The target is a GNAT family acetyltransferase from Bacillales: MSRQYRLATEADAYELLSLTLRAYEPIRKLGINFAAATADKELVLNNIQKNACYVLEEDGRILATISLRMPWGPNPGPYGVPHIWWFAVDPETGKKGTGSDMLEWLENTVLRDTLKAPFVSLGTADKHPWLIGMYERKGYVRAGEKDLGKGHITIYLKKQLQD

The starting design was an 88-residue minibinder: SDWEDEDANYADENPEERLERWLRRYARSVGFREVDGLIRDLLATLRRLGLSLDMTEYRAVVEKHFPGDDNAVGFVLEAVRQFIKAAR

Predicted structure:
Amino acid sequence: MSRQYRLATEADAYELLSLTLRAYEPIRKLGINFAAATADKELVLNNIQKNACYVLEEDGRILATISLRMPWGPNPGPYGVPHIWWFAVDPETGKKGTGSDMLEWLENTVLRDTLKAPFVSLGTADKHPWLIGMYERKGYVRAGEKDLGKGHITIYLKKQLQD
Amino acid sequence: SDWEDEDANYADENPEERLERWLRRYARSVGFREVDGLIRDLLATLRRLGLSLDMTEYRAVVEKHFPGDDNAVGFVLEAVRQFIKAAR
């Protein structure tokens, strides 16, 4: 198969930065202050080093990335379970369903089968209701809200992964 | 601070403090009430075994606290394995 999922390495940093900045342009236009939306190379390298940064690669090109902040790591999420962040799909690929495929792979292969995680969580923004709706259609449910002082309300979503 | 739930960084904690903080947060999330006992038993075993990568005794400790719950045992043991690797 020409399509594969793998962990990023530091060699991927420039390509990931470029993909991230392209993918998060709509987020910046909404005034949402996600860290990834204004990332620099140092932040990309930090994510690769401190978190589980996965890429979807096809024919030598990264089409999408998604990261897990591990609850036992230096940069945990709020619920003591793996926490999704830095989810980006290259807008220039033209391939529908890439984001759904990436998320399904992460949920099944990494979270359910490998980590045996009971839940996964993520945070998004109240100013981005169609992101919230997209995750809700994927079986995520609202779990809380917090004002982290970033100019929007962070909406936490969780999805049960085990019976 | 509410940021701690989203952008927390615990880089200056020693490994045992990080494991304890994670276990308490995990327990809260899943409704596990006996976390103090689990923490005590795990830390005592980790100290006695000198952070051995042989997971046999750690599994026995975790199985005692999550009887019949293979997924919970698997998740907690993966976290213990990652803790040992980071602490060595």

The site centred on a long target loop running from Pro71 to Pro82, rich in proline and glycine and carrying the aromatic residues Trp72 and Tyr79. Beside it lay a second stretch, from Leu115 to Phe119. The binder met this surface with its first and fourth helices, while its N-terminal loop reached the target's Pro74, Pro76 and Lys146. The structures and effects on binding described here came from a structure prediction model, so they are presumably sensible estimates, but none was measured.

Each mutant carried one substitution and was compared with the working design, meaning the best design up to that point.

The first mutant had tyrosine in place of Arg18, a first-helix residue that rested against the target's Pro74. The substitution was predicted to destabilize the complex, and arginine stayed. The tyrosine lay against the target's Trp72 and hydrogen-bonded to the backbone of Gly73, but the binder's Trp22 lost its contact with Trp72, and its Glu78 parted from the target's Leu115. The ring may have gained its own contacts at the expense of more useful ones.

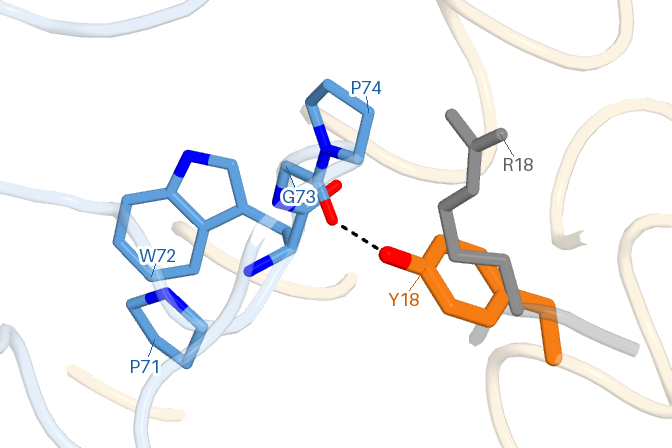
Tyrosine (orange) in place of the binder's Arg18 (gray), with target residues Pro71, Trp72, Gly73 and Pro74 in blue. Each close-up shows one of several predicted models, with close polar atoms joined by dashes; the description keeps to bonds found in a majority of the models.

Farther along that helix, threonine was tried in place of Ser29, which hydrogen-bonded to the backbone of the target's Tyr79. This was predicted to stabilize the complex, and the mutant became the working design. Threonine kept the hydrogen bond and also touched the target's Phe119. Its extra methyl group probably supplied nonpolar packing while the hydroxyl continued to serve as serine's had.

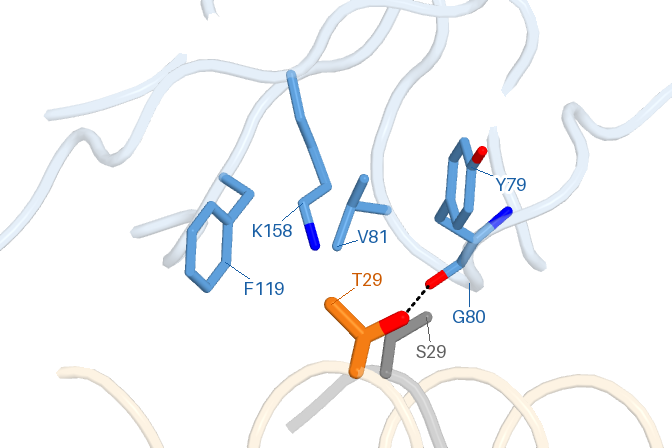
Threonine in place of Ser29, with the target's Tyr79, Gly80, Val81, Phe119 and Lys158.

Next came valine in place of Arg21, a first-helix residue that only grazed the target's Gly73 and Pro76. A large destabilization was predicted, and the substitution was dropped. Valine made no lasting contact with the target, and the binder's Arg18 came away from the target's Pro74. These small changes hardly explained so large an effect; valine's low helix propensity or the loss of a charge may have contributed.

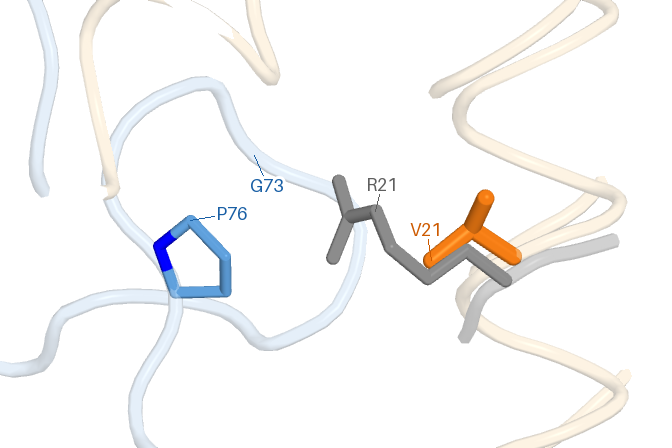
Valine in place of Arg21, with the target's Gly73 and Pro76.

In the N-terminal loop, tyrosine was put in place of Glu4, which lay against the target's Arg69. The predicted complex was more stable, so Tyr4 was carried forward. The tyrosine itself found no consistent partner, but contacts shifted elsewhere. The binder's Arg18 left the target's Pro74 and hydrogen-bonded to the backbone of Trp72, whose packing partners now included the binder's Phe83 but no longer Trp22 or Phe75. The binder's Thr29 also settled against the target's Tyr79. Any benefit therefore seemed indirect.

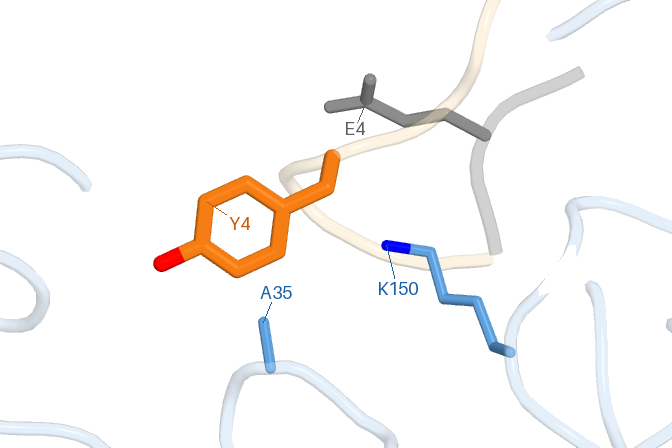
Tyrosine in place of Glu4, with the old binder overlaid on the new pose and the target's Ala35 and Lys150 drawn.

The same loop then received lysine in place of Ala8, which had no persistent contact with the target. The change was predicted to destabilize the complex and was not kept. Lysine likewise found no partner. At the target's Trp72, the binder's Phe75 regained its packing and Arg18 lost its hydrogen bond, an exchange that offered no clear explanation.

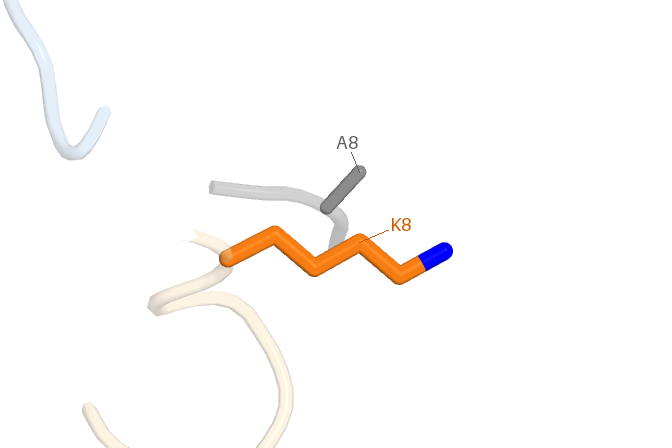
Lysine in place of Ala8, with no target residue near enough to be drawn.

On the fourth helix, glycine was tried in place of Ala79, which touched the target's Trp72. The model predicted stabilization, and Gly79 joined the working design. Glycine only brushed Trp72, but the binder's Trp22 returned to that residue, its Tyr26 packed against the target's Gly80, and its Asp5 hydrogen-bonded to the target's Tyr156. The contacts that Arg18, Thr29 and Phe83 had gained alongside Tyr4 disappeared. Glycine usually weakens a helix, but here removing a methyl group may have let the bulky target ring sit more comfortably against the binder.

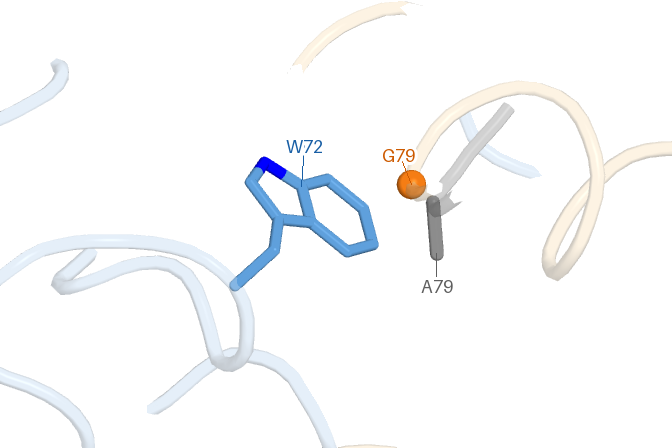
Glycine in place of Ala79, with the target's Trp72.

Lysine in place of Ala8 was tested again in this background, where the alanine lightly touched the target's Asn75. Predicted stability was essentially unchanged, and alanine remained. Once more the lysine made no sustained contact. Its earlier cost apparently depended on the rest of the design, although it helped in neither setting.

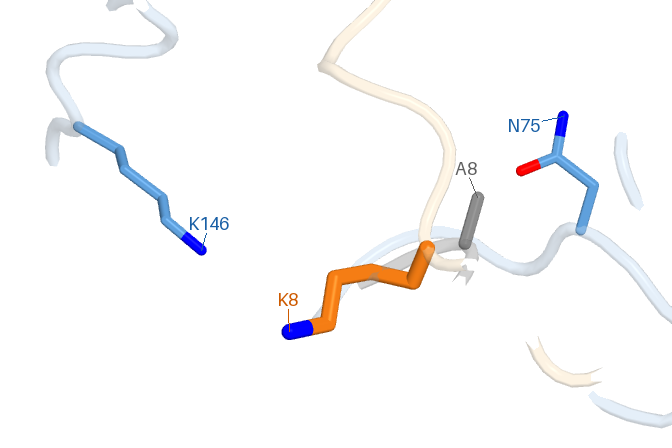
Lysine in place of Ala8, with the target's Asn75 and Lys146.

Another mutant restored glutamate in place of Tyr4, which by now lay against the target's Asn75. The reversal was predicted neither to stabilize nor to destabilize the complex, so tyrosine was retained. Glutamate only skimmed the target's Leu148 and Lys150, and the binder's Asp5 lost its bond to the target's Tyr156. With Gly79 present, the earlier advantage of tyrosine was no longer evident.

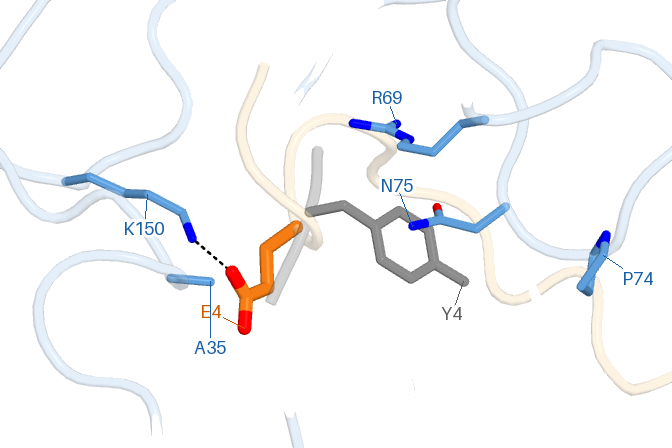
Glutamate in place of Tyr4, with the target's Ala35, Arg69, Pro74, Asn75 and Lys150.

Back on the first helix, leucine was put in place of Val30, which sat against the target's Pro118 and Phe119. This was predicted to destabilize the complex severely, and valine was kept. Leucine touched the same residues, so the contacts alone did not account for the result. A plausible reading is that valine fitted this patch closely and the longer leucine could not be accommodated without strain.

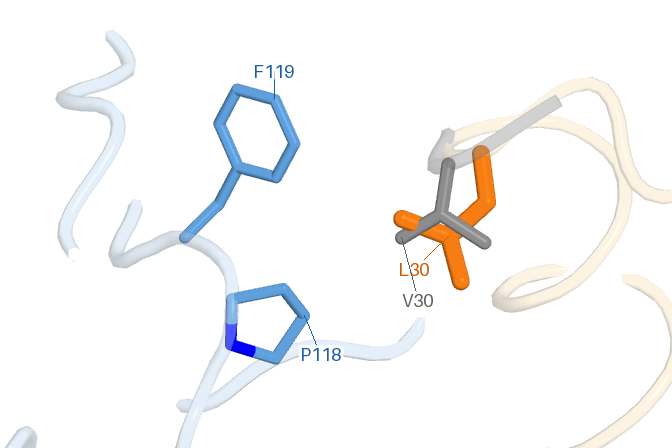
Leucine in place of Val30, with the target's Pro118 and Phe119.

The fourth helix then received alanine in place of Gly74, which made only glancing contact with the target's Leu115 and Lys116. The computed complex was about as stable as before, and glycine stayed. Alanine packed against Lys116, while the binder's Asn71 lost its packing on the target's Gln162 and its Asp5 lost the bond to Tyr156. The gain and the losses may have cancelled.

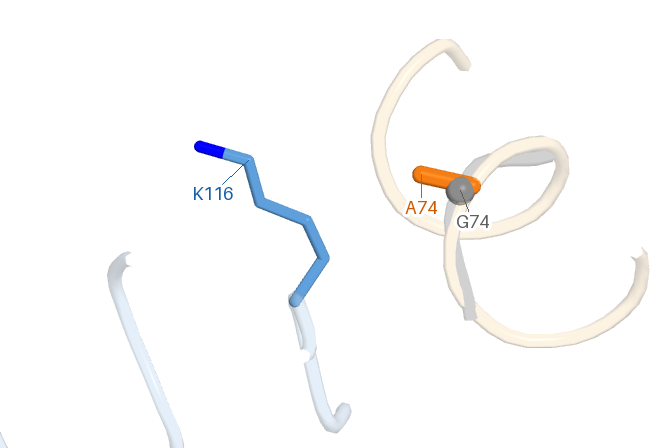
Alanine in place of Gly74, with the target's Lys116.

Leucine was next tried in place of Arg25, a first-helix residue that hydrogen-bonded to the backbone of the target's Gly77 and leaned on Pro78. No appreciable change in stability was predicted, and the working design stood. Leucine made only faint contact with the target's Pro78, Tyr79 and Gly80, and the binder's Asp5 again let go of Tyr156. The arginine's contacts seemed to contribute little on balance.

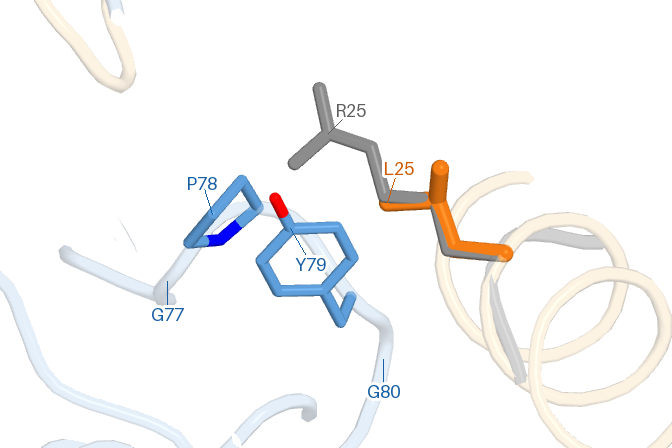
Leucine in place of Arg25, with the target's Gly77, Pro78, Tyr79 and Gly80.

A further mutant had tryptophan in place of Glu78, a fourth-helix neighbour of the target's Trp72. Its predicted effect was neutral, and it was not carried forward. The new ring touched the target's Trp72, Thr114 and Leu115 and hydrogen-bonded to the backbone of Thr114. The binder's Asp5 traded its bond to the target's Tyr156 for a salt bridge with Arg69. The wider contact brought no predicted benefit, perhaps because fitting so large a side chain carried a cost of its own.

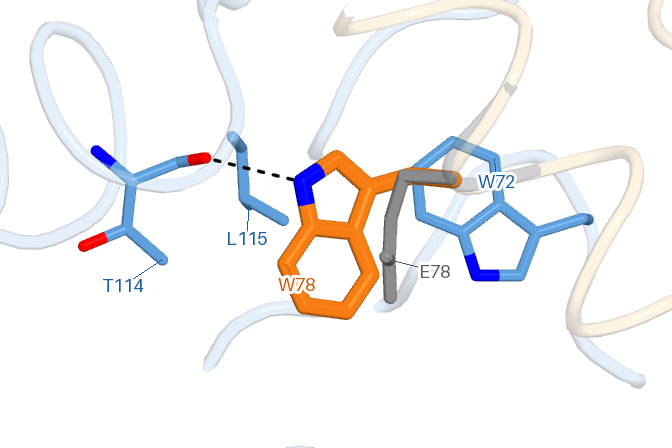
Tryptophan in place of Glu78, with the target's Trp72, Thr114 and Leu115.

Valine was then put in place of Arg18, which at this stage rested on the target's Trp72 and Pro74. The complex was predicted to be about equally stable, and arginine remained. Valine scarcely reached Trp72, and the binder's Glu78 lost contact with it. In return, the binder's Ala8 packed against the target's Asn75, its Tyr10 formed a backbone hydrogen bond with Pro74, and its Gln82 hydrogen-bonded to Trp72. Arginine thus seemed dispensable, suggesting that the earlier penalty at this position arose from adding tyrosine's ring.

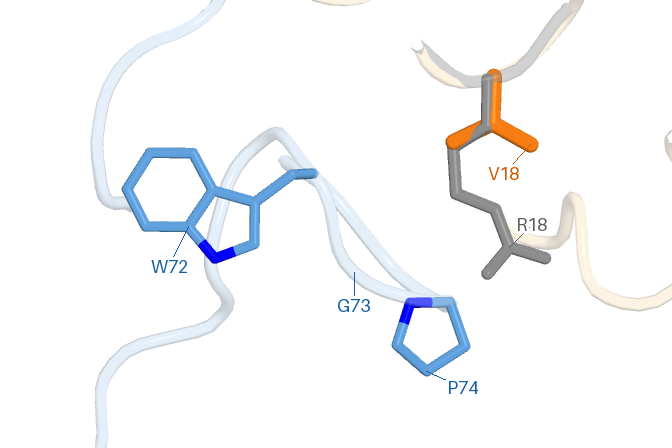
Valine in place of Arg18, with the target's Trp72, Gly73 and Pro74.

In the N-terminal loop, aspartate was tried in place of Glu6, which had no regular partner on the target. Predicted stability hardly moved, so glutamate was retained. Aspartate touched the target's Leu148, and the binder's Asp5 lost its bond to Tyr156. Shortening a probably mobile side chain while preserving its charge seemed to matter little.

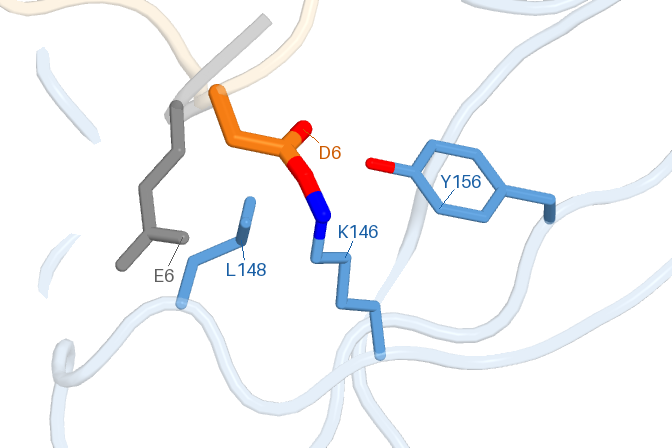
Aspartate in place of Glu6, with the target's Lys146, Leu148 and Tyr156.

Next was isoleucine in place of Phe83, a fourth-helix residue with no dependable target contact in the working design. The substitution was predicted to stabilize the complex and was adopted. Isoleucine packed against the target's Trp72, probably because its smaller, branched side chain fitted beside that ring better than phenylalanine did. The bond from the binder's Asp5 to the target's Tyr156 was lost here too, further evidence that it was not essential.

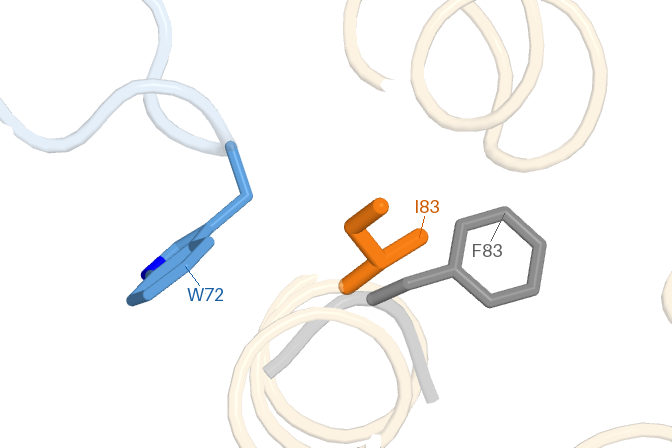
Isoleucine in place of Phe83, with the target's Trp72.

On the same helix, tryptophan was put in place of Phe75, which lay among the target's Trp72, Pro82, Lys116, Ala117 and Pro118. The prediction was a less stable complex, and phenylalanine stayed. Tryptophan kept those contacts and added the target's Pro71, Val81 and Leu115. The binder's Arg18 also gained hydrogen bonds to the target backbone, and its Ser1 reached the target's Trp85. However, the binder's Asn71 and Glu78 came away from Lys116 and Trp72, respectively. The larger ring may have crowded a space that phenylalanine already filled.

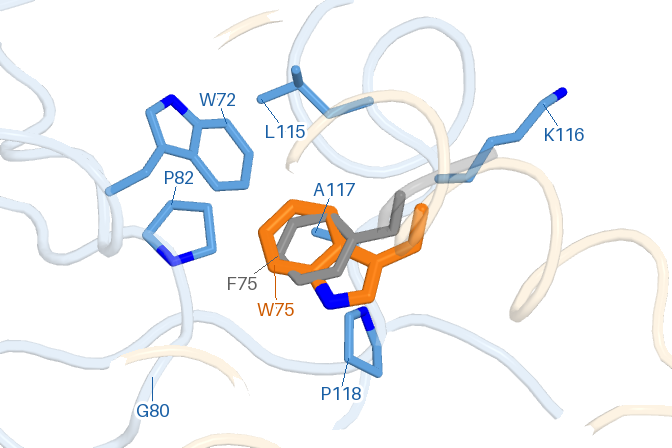
Tryptophan in place of Phe75, with the target's Trp72, Gly80, Pro82 and Leu115 through Pro118.

Asparagine was tried in place of Arg25, whose steady contact was now its hydrogen bond to the backbone of the target's Gly77. This left predicted stability much the same, and arginine was kept. The shorter side chain lost the bond and merely brushed the target's Pro78, Tyr79 and Gly80. Like the leucine mutant, it suggested a tolerant position.

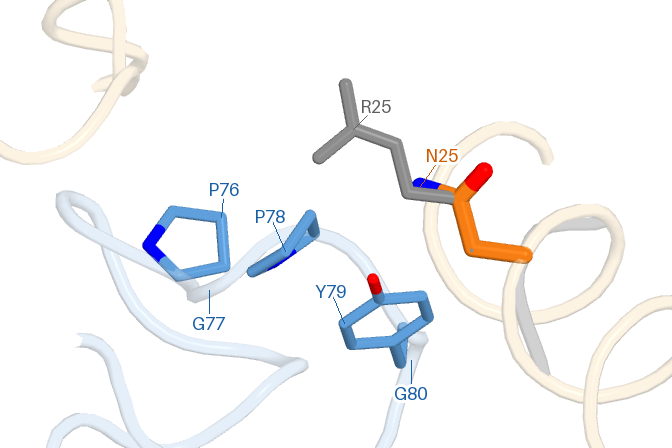
Asparagine in place of Arg25, with the target's Pro76 through Gly80.

Near the N terminus, tryptophan was put in place of Asp2, which by then had no stable contact with the target. Neither stabilization nor destabilization was predicted, and aspartate remained. The tryptophan lay against the target's Trp85, but a contact made from a presumably flexible chain end may have been worth little.

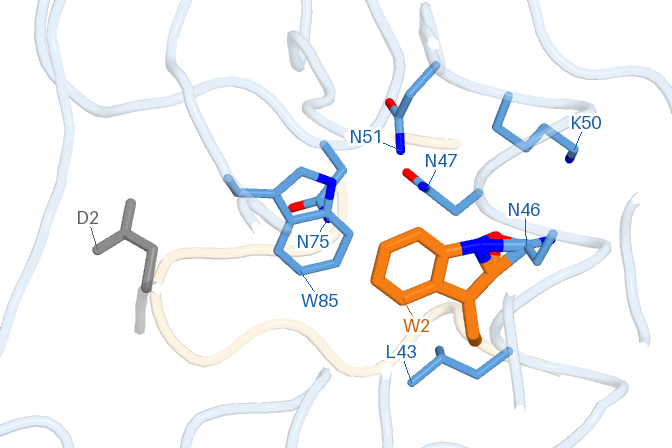
Tryptophan in place of Asp2, with the old binder overlaid on the new pose and target residues including Leu43, Asn47, Asn75 and Trp85.

The best design overall carried Tyr4, Thr29, Gly79 and Ile83. It was predicted to form a far more stable complex than the starting design, and its interface was modelled with confidence.

Its sequence was: SDWYDEDANYADENPEERLERWLRRYARTVGFREVDGLIRDLLATLRRLGLSLDMTEYRAVVEKHFPGDDNAVGFVLEGVRQIIKAAR

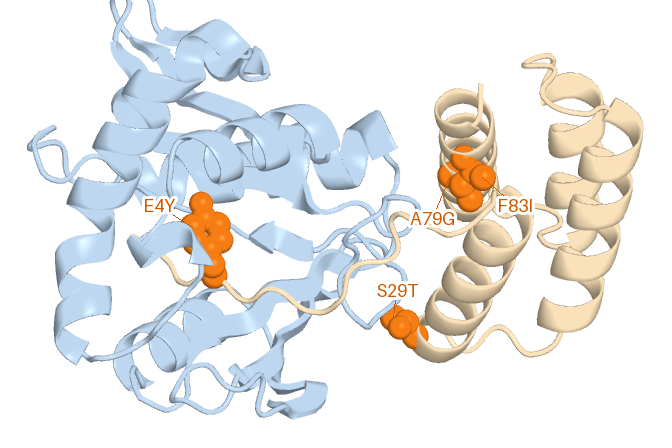
The whole final complex, with the target in pale blue, the binder in pale orange and the side chains that differ from the start as orange spheres.

Taken together, the predictions favored a binder that fitted closely sized nonpolar side chains around the target's Trp72 and over Pro118 and Phe119. On the binder's first helix, the aromatic Trp22 and Tyr26 covered the target loop, with Trp22 also bonding to the backbone of Gly80, although neither was varied. Position 29 did best with threonine, which offered a hydroxyl to the target backbone and a methyl group for packing, and position 30 preferred compact valine. On the fourth helix, the preferred residues were phenylalanine at 75, glycine at 79 and isoleucine at 83, with Glu78 and Gln82 also flanking the target's Trp72 and Asn71 bonding to its Gln162.

The binder's N-terminal loop added hydrogen bonds through its backbone, but its side chains gave no consistent predicted gain, and positions 25, 74 and 78 tolerated the substitutions tried. The predictions argued against leucine at 30, tryptophan at 75, tyrosine at 18 and valine at 21, and gave no reason to put lysine at 8. At this site they favored a close fit over a larger side chain, even when the larger one touched more of the target.